# Exploring an antibody interface with an anti-sigma factor

The starting design is an antibody Fv modelled against an anti-sigma factor from Amycolatopsis, where it sits mainly across two loops.

Target sequence: MVRTLTHGVVSRAEFGLDAISDAKMAVDEACSQLVQPAALGAVLLCVFHEVPEGIAVSISTRTTTPFLPSETTFGWHVLTTLAGSVAARCEPIPGEMGGTTTIDLVLAPGTSDG

Starting design: VH: EVQLVESGGGLVQPGGSLRLSCATSGYTIDDYAIHWMRQAPGKGLEWVAGINPKYDEISHNQRFMDRFTISVDKSTSTAYMQMNSLRAEDTAVYYCARFDYDEDEKIMVGLGVWGQGTLVTVSS VL: DIQMTQSPSSLSASVGDRVTITCRASQDVQKFLNWYQQKPGKAPKLLIYYASNLQSGVPSRFSGSGSGTDYTLTISSLQPEDFATYYCQQYGSLPLTFGQGTKVEIK

Computed backbone of the complex, before any changes:
């Protein structure tokens, strides 16, 4: 489902074919990083919006403990390779030991005609 | 001024029970999780359990979960730990602490405010 | 469980010395790591949170650094009131776990 939505958003922003593939892979990897730390019953929220550099995507979930993706993993390397920028943040939720973890991506449209 | 004050410690024989209290003041108890730690004499610190008081969600160290139960009374702003089937190895100072965060910086602080501790001695 | 190993277990130092204590986690704790100071008969006092943030009211001679599994507490110029036991503690995974402590003694 997330792959299909990503495809639609970046296609409407006129990303090149390689950039569409990279965007789908980056969003998929970001989502997979948040599945394990997600609290029981938490949902993944994906928000897309246009920025001058392309499409900004925020992928977030509620976690059981404070969590940030490890920057030393292969999955993080995939994100930094495929996205124009990658960042993560963990924000508190009042009364909880866990919080909201967000992975922020900027997806570049690539060079369809140069 | 944020304060946490433990009480209810004392001398108890093996197999006995105690209820510890953590009285909180200076903040709204629903806004922060409360955690219990212990420290045996001359030893390091060990986490026992934590509670999200808004939803009564409890996290347990599996070593204690059959014998120790935590709760919160929001009307008195007090957290509790019921300790049952006590053993000599449970002799320790017990601390409560608040799991803090910085709203301005959006950073989770962890165990930022501690009480002074209450001593539990389990001895025949 | 994430094991936290401090080095050294104890050290002797003089006032004015630079002191460094290390903490190694058995797994990546993503900078969710605190340093505490504890004096005899007192509760632990938070010094550093999130690996490198100085708690309000803590002197600037204390600093923290590190990422992944390796973290360091530094006291740039040891003062008489700094003789205490220091603990690292991770809060990125349950159960919360502490290092075994480092006792800093006067030489």
């Amino acid at each position: 489902m997330v792959r299909t939505l990503t495809h639609g958003v970046v296609s409407r922003a006129e990303f090149g074919l390689d950039a569409i593939s990279d965007a789908k892979m980056a969003v998929d990897e970001a989502c997979s990083q948040l599945v394990q730390p997600a609290a029981l019953g938490a949902v993944l929220l994906c928000v897309f919006h246009e920025v001058p550099e392309g499409i900004a995507v925020s992928i977030s979930t509620r976690t059981t403990t404070p969590f940030l993706p490890s920057e030393t993993t292969f999955g993080w390397h995939v994100l930094t390779t495929l996205a124009g920028s990658v960042a993560a943040r963990c924000e508190p939720i009042p009364g909880e030991m866990g919080g909201t973890t967000t992975i922020d991506l900027v997806l570049a449209p690539g060079t369809s005609d140069g | 001024e944020v304060q946490l004050v433990e009480s209810g410690g004392g001398l108890v024989q093996p197999g006995g029970s105690l209820r510890l209290s953590c009285a909180t003041s200076g903040y709204t108890i629903d806004d922060y999780a409360i955690h219990w730690m212990r420290q045996a004499p001359g030893k390091g610190l060990e986490w026992v359990a934590g509670i999200n008081p808004k939803y009564d969600e409890i996290s347990h160290n599996q070593r204690f979960m059959d014998r120790f139960t935590i709760s919160v009374d929001k009307s008195t702003s007090t957290a509790y730990m019921q300790m049952n089937s006590l053993r000599a190895e449970d002799t320790a100072v017990y601390y409560c602490a608040r799991f803090d965060y910085d709203e301005d910086e959006k950073i989770m602080v962890g165990l930022g405010v501690w009480g002074q501790g209450t001593l539990v001695t389990v001895s025949s | 469980d994430i094991q936290m190993t401090q080095s050294p277990s104890s050290l002797s130092a003089s006032v004015g010395d630079r002191v460094t204590i290390t903490c190694r986690a058995s797994q990546d704790v993503q900078k969710f790591l605190n340093w505490y100071q504890q004096k005899p008969g007192k509760a632990p006092k938070l010094l550093i949170y999130y690996a490198s943030n100085l708690q309000s009211g803590v002197p600037s001679r204390f600093s923290g650094s590190g990422s992944g599994t390796d973290y360091t507490l530094t006291i740039s110029s040891l003062q008489p009131e700094d003789f205490a036991t220091y603990y690292c503690q991770q809060y990125g995974s349950l159960p919360l776990t502490f290092g075994q402590g480092t006792k800093v003694e006067i030489k």

H: and L: mark the antibody's heavy and light chains, and unprefixed residues belong to the target. Numbering is sequential along each chain. All structures, and all gains, losses and ties in binding, are computed rather than measured.

The light chain mostly covers the loop from Thr64 to Ser70, with L:Phe32 against Pro66, Phe67, Leu68 and nearby Cys90. The heavy chain mostly covers Pro92 to Gly99, and both chains meet Met97.

## Candidate 1

How do H:tyrosine 32 to phenylalanine, L:tyrosine 91 to valine and L:leucine 96 to isoleucine affect the bound state?

Its predicted stability is about the same, so the starting design stays. In a shifted pose, H:Phe32 rests more closely on Gly95, the smaller L:Val91 only grazes Pro66, and L:Ile96 preserves the contact with Met97. Gains and losses may cancel.

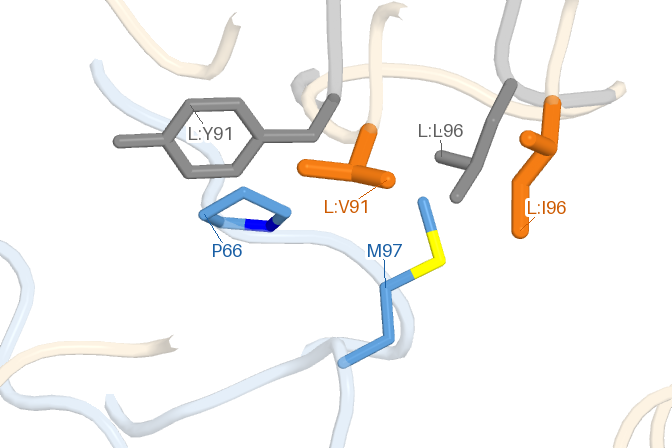
L:tyrosine 91 to valine and L:leucine 96 to isoleucine, with old side chains gray, new ones orange, and the target's Pro66 and Met97 blue. In every panel, a dashed line is a polar contact in that particular model; a bond that most other predictions lack is treated as absent in the text.

## Candidate 2

Is H:tyrosine 101 to leucine a good or bad idea for binding?

A bad idea, as predicted binding drops. Tyrosine lies against Pro92 and Pro94, and aromatic rings often pair well with prolines. Leucine may lack that fit, but this candidate cannot be placed reliably, so its contacts are unknown.

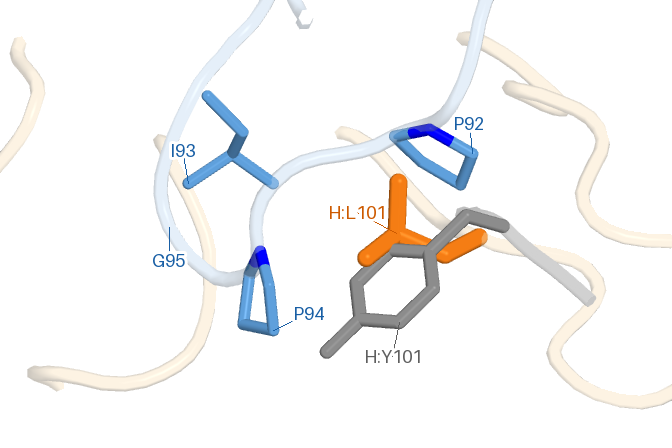
H:tyrosine 101 to leucine, near Pro92 and Pro94.

## Candidate 3

What is the binding outcome of L:glycine 92 to methionine?

Predicted binding improves, making this the best design so far. Glycine's backbone hydrogen bond to Thr65 is lost, and methionine only brushes Thr65, Pro66 and Met97. The benefit may come from the accompanying shift in pose, which brings H:Tyr32 against Gly95 and lets H:Asn52 hydrogen-bond to Glu96.

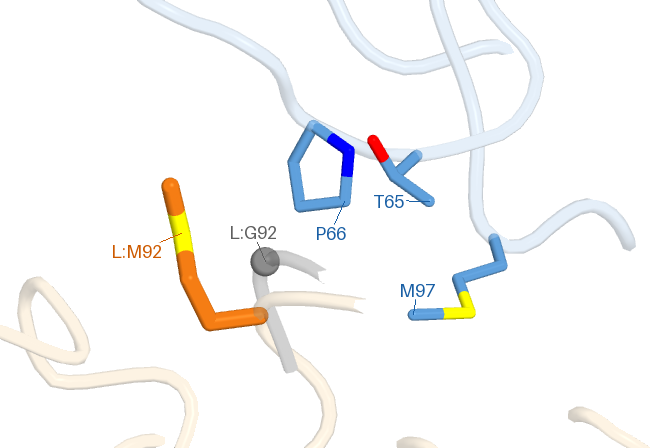
L:glycine 92 to methionine, near Thr65, Pro66 and Met97.

## Candidate 4

What do H:tyrosine 55 to arginine and L:phenylalanine 32 to leucine do to the bound state?

They are predicted to stabilise it, and both carry forward. Arginine keeps tyrosine's contact with Arg62 and adds a salt bridge to Glu96, which may outweigh repulsion between the two arginines. L:Leu32 touches Pro66, as phenylalanine does in candidate 3. Neither substitution can be credited alone.

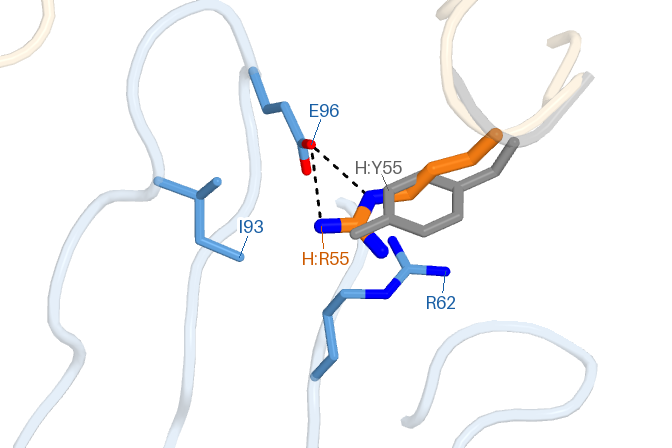
H:tyrosine 55 to arginine, near Arg62 and Glu96.

## Candidate 5

Are H:arginine 55 to tyrosine, H:phenylalanine 99 to methionine and L:leucine 94 to proline a good idea?

No, predicted binding falls sharply. The substitutions remove the charge that pairs with Glu96, a ring against Glu96 and Met97, and a leucine against Thr65 and Met97. No dependable pose emerges to show which loss matters.

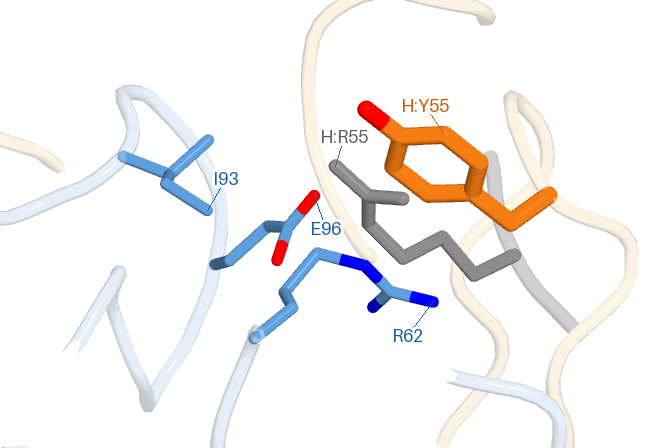
H:arginine 55 to tyrosine, near Arg62 and Glu96.

## Candidate 6

How does binding fare with H:aspartate 31 to glutamine, H:tyrosine 101 to leucine and L:tyrosine 91 to phenylalanine?

It is predicted to be greatly impaired. H:Leu101 still meets Pro92 and Pro94, and the other two positions make only glancing contacts before and after. The contacts do not explain the drop, though candidate 2 casts suspicion on the leucine.

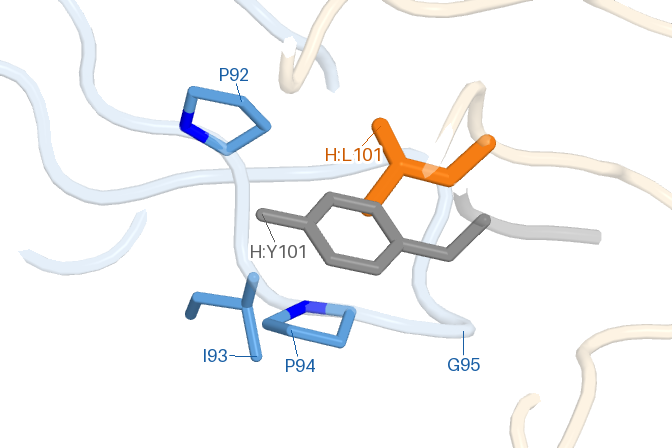
H:tyrosine 101 to leucine, beside Pro92 and Pro94.

## Candidate 7

How does the bound state respond to H:isoleucine 58 to threonine and L:leucine 32 to phenylalanine?

It is destabilised in the model, so candidate 4 remains the best design so far. The pose shifts, and L:Phe32 reaches beyond Pro66 to Phe67, Leu68 and Cys90. Neither H:Ile58 nor H:Thr58 steadily touches the target, so these contacts leave the decline unexplained.

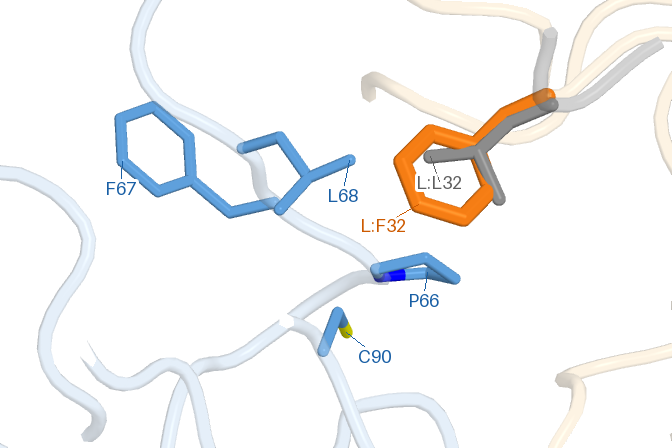
L:leucine 32 to phenylalanine near Pro66, Phe67, Leu68 and Cys90, with the old binder overlaid on the new pose.

## Candidate 8

Good idea or bad: L:glutamine 30 to asparagine, L:leucine 32 to phenylalanine and L:serine 93 to histidine?

Good, as predicted affinity rises greatly, and all three carry forward. Where glutamine only skims Leu68, the shorter L:Asn30 hydrogen-bonds to the backbone of Leu68 and Pro69 in a shifted pose. L:Phe32 again adds Phe67, Leu68 and Cys90, while L:His93, like serine, makes little contact. Since candidate 7 also has the ring, the new hydrogen bonds are a plausible contributor, though they are not tested alone.

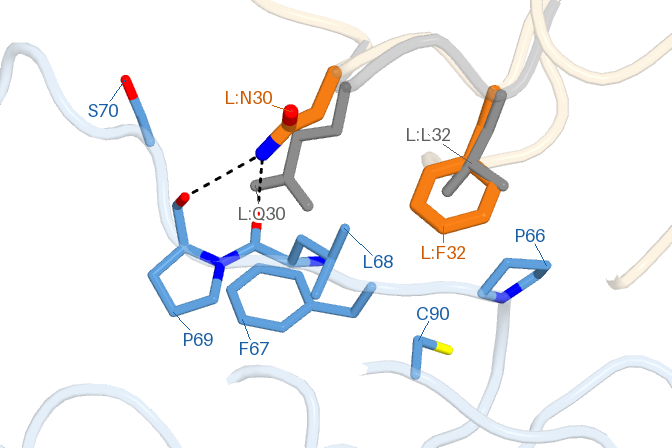
L:leucine 32 to phenylalanine and L:glutamine 30 to asparagine near Pro66 through Ser70, with the old binder overlaid on the new pose.

## Candidate 9

What happens to binding with L:leucine 94 to methionine?

Modelled binding is impaired. Leucine contacts both Thr64 and Thr65, whereas methionine keeps only Thr65, and L:Leu96 loses Met97. The branched side chain may fill this spot better than a flexible, unbranched one.

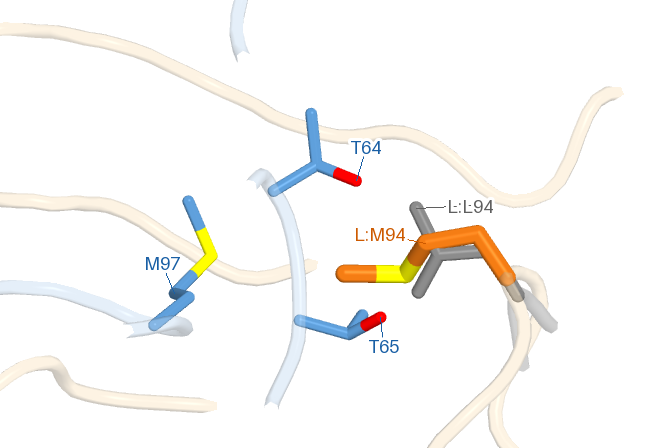
L:leucine 94 to methionine, near Thr64, Thr65 and Met97.

## Candidate 10

What impact do H:tyrosine 32 to phenylalanine, H:asparagine 52 to aspartate and L:methionine 92 to aspartate have on the complex?

It is predicted to be much less stable. H:Asp52 loses asparagine's hydrogen bond to the Met97 backbone and puts a negative charge beside Glu96. L:Asp92 keeps a backbone bond to Thr65 but loses methionine's contact with Phe67. Either could outweigh H:Phe32's closer fit against Gly95.

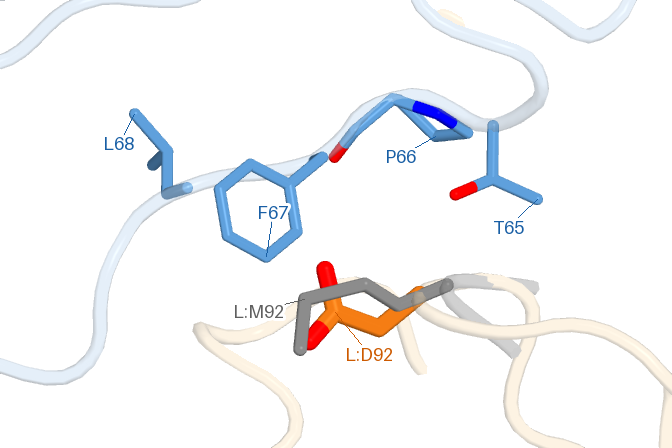
L:methionine 92 to aspartate, near Thr65 and Phe67.

## Candidate 11

Do H:serine 59 to isoleucine and L:phenylalanine 32 to leucine help or hurt?

They hurt, with a large drop in expected affinity. H:Ile59 presses on Met97 more than serine does, but L:Leu32 retains only Pro66, giving up Phe67, Leu68 and Cys90. Leucine is accepted in candidate 4, so the ring's value may depend on the pose and its neighbours.

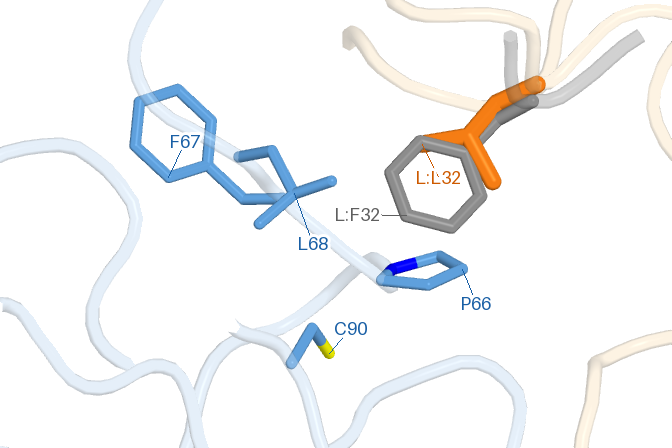
L:phenylalanine 32 to leucine, near Pro66, Phe67, Leu68 and Cys90.

## Candidate 12

What does L:aspartate 28 to glutamate mean for binding?

Predicted binding is essentially unchanged, and aspartate stays. Both acids rest against Ser70 and hydrogen-bond to it, suggesting that this site has room for the extra length.

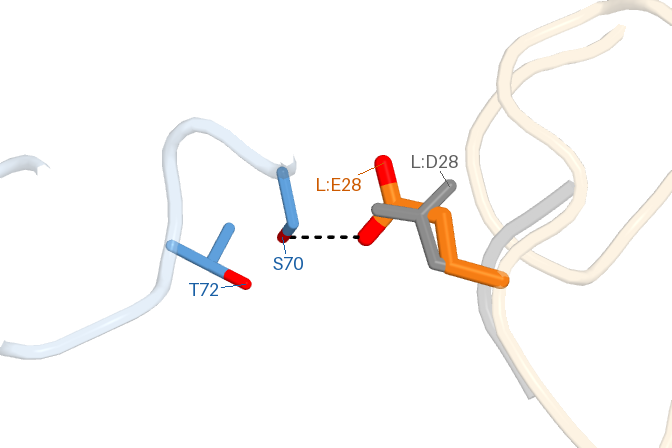
L:aspartate 28 to glutamate, near Ser70 and Thr72.

## Candidate 13

How is the bound state affected by H:asparagine 52 to tyrosine, H:serine 59 to tyrosine and L:tyrosine 91 to histidine?

The modelled complex is strongly destabilised. H:Tyr52 lies against Gly95 and Glu96, and H:Tyr59 against Met97, but asparagine's bond to the Met97 backbone disappears. L:His91 also loosens the contact with Pro66. Added bulk seems unable to replace those interactions.

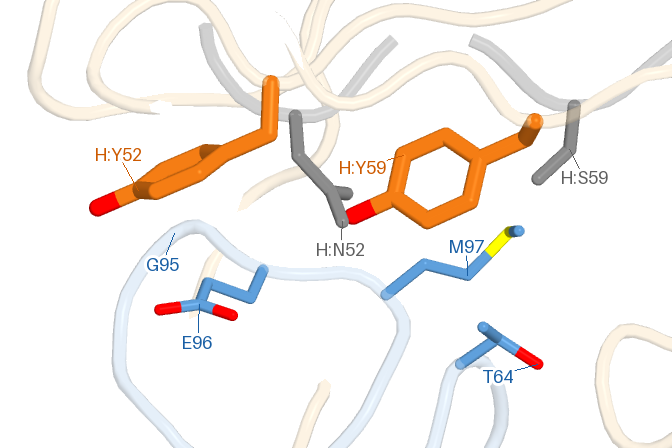
H:asparagine 52 to tyrosine and H:serine 59 to tyrosine, near Thr64, Gly95, Glu96 and Met97.

## Candidate 14

Is it a good idea to combine H:alanine 33 to isoleucine, H:arginine 55 to tyrosine and L:methionine 92 to leucine?

No, computed affinity falls steeply. The pose shifts, and although H:Ile33 still contacts Glu96, H:Tyr55 cannot form the salt bridge to it. L:Leu92 meets Pro66 in place of Thr65 and Phe67. Losses on both target loops may contribute.

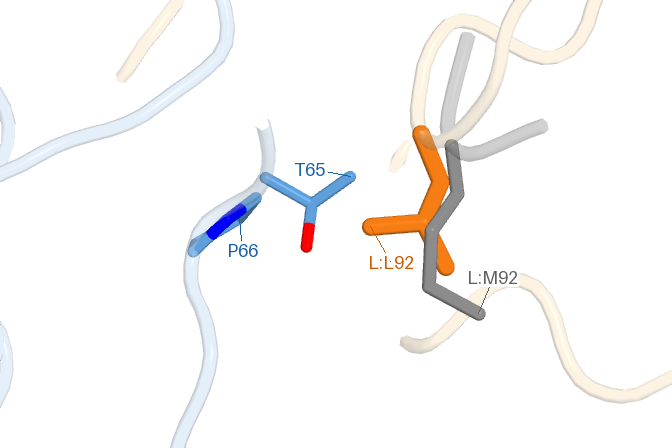
L:methionine 92 to leucine near Thr65 and Pro66, with the old binder overlaid on the new pose.

## Candidate 15

What is the outcome of H:tyrosine 32 to glycine and L:tyrosine 91 to phenylalanine?

Binding is predicted to weaken. Direct contacts change little, with H:Gly32 still grazing Gly95 and L:Phe91 still on Pro66. Elsewhere, H:Phe99 loses Pro66 and H:Met108 loses Gly99. Glycine may loosen its loop, but the cause is uncertain.

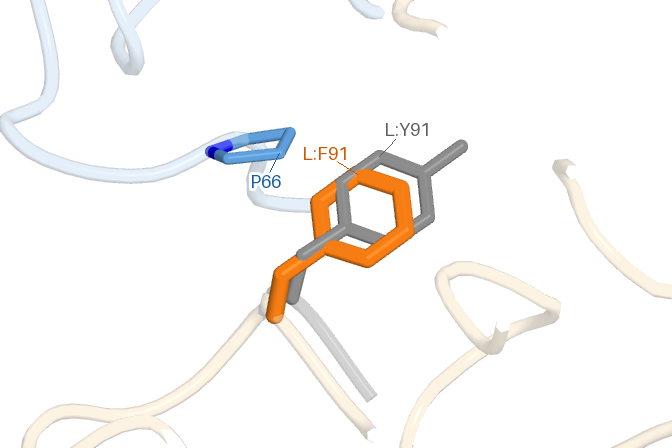
L:tyrosine 91 to phenylalanine, beside Pro66.

## Candidate 16

What becomes of the bound state with H:serine 59 to glutamate, L:aspartate 28 to glutamate and L:phenylalanine 32 to tryptophan?

Its computed stability falls greatly. The larger L:Trp32 misses Phe67, L:Glu28 loses the Ser70 hydrogen bond, and H:Glu59 only brushes Thr64. H:Asn52 also loses its hold on Glu96 and Met97. Because L:Glu28 alone is tolerated, the other substitutions or the combination are likelier causes.

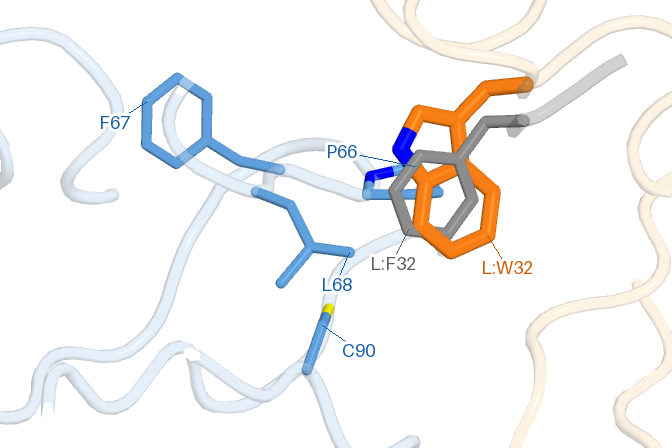
L:phenylalanine 32 to tryptophan, near Pro66, Phe67, Leu68 and Cys90.

## Candidate 17

Are H:aspartate 31 to glycine, H:tyrosine 32 to arginine and H:lysine 106 to leucine good or bad for binding?

Bad, as predicted binding drops a long way. The backbone hydrogen bond with Gly95 passes from H:Asp31 to H:Ala33, while the other two substituted positions remain marginal contacts. The harm may be indirect, since H:Asn52 loses its bond to Met97 and H:Phe99 leaves Pro66.

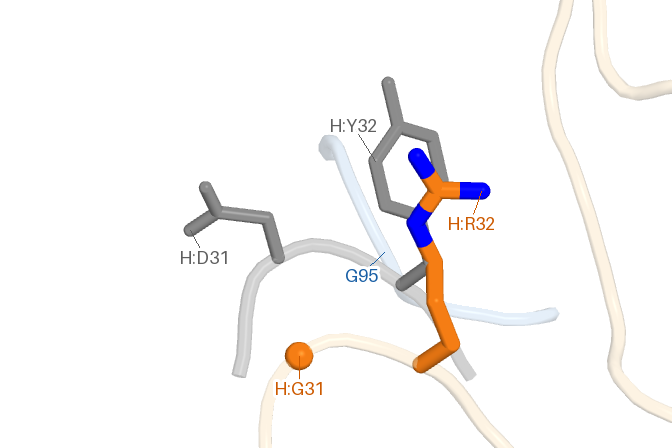
H:aspartate 31 to glycine and H:tyrosine 32 to arginine, near Gly95.

## What does this target want from a binder?

The best design overall is candidate 8, with a confidently modelled interface and far better predicted binding than the start. It carries H:Arg55, L:Asn30, L:Met92 and L:His93, with the original L:Phe32 restored.

Final design: VH: EVQLVESGGGLVQPGGSLRLSCATSGYTIDDYAIHWMRQAPGKGLEWVAGINPKRDEISHNQRFMDRFTISVDKSTSTAYMQMNSLRAEDTAVYYCARFDYDEDEKIMVGLGVWGQGTLVTVSS VL: DIQMTQSPSSLSASVGDRVTITCRASQDVNKFLNWYQQKPGKAPKLLIYYASNLQSGVPSRFSGSGSGTDYTLTISSLQPEDFATYYCQQYMHLPLTFGQGTKVEIK

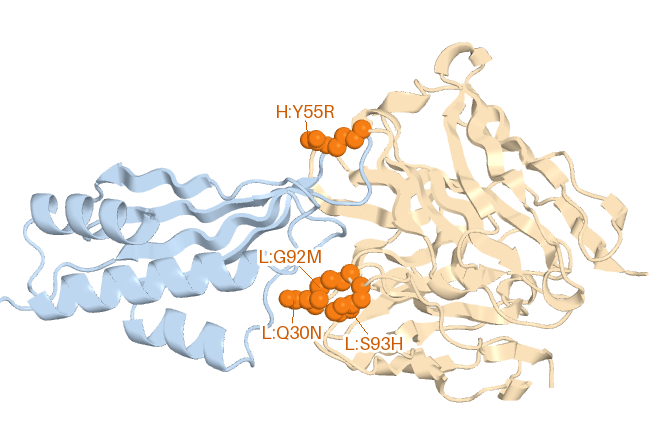
The final complex, with the target pale blue, the binder pale orange and side chains that differ from the start as orange spheres.

Along Thr64 to Ser70, the predictions favor nonpolar packing edged by hydrogen bonds. L:Phe32 spans Pro66, Phe67, Leu68 and Cys90, aromatic L:Tyr91 covers Pro66, long L:Met92 reaches Phe67, and branched L:Leu94 meets Thr64 and Thr65. The short amide of L:Asn30 bonds to the target backbone, while L:Asp28 or a glutamate serves at Ser70.

Along Pro92 to Gly99, they favor aromatic H:Tyr101 against the prolines, with neutral H:Asn52 and positive H:Arg55 beside Glu96. H:Phe99 and H:Met108 provide nonpolar contacts that bridge the two stretches.

The predictions argue most directly against H:Leu101 and L:Met94, each tested alone. More tentatively, because the evidence comes from combined substitutions, they discourage replacing H:Asn52 with an acidic or bulky residue, removing the charge of H:Arg55, shortening L:Met92, or resizing L:Phe32 in the final pose.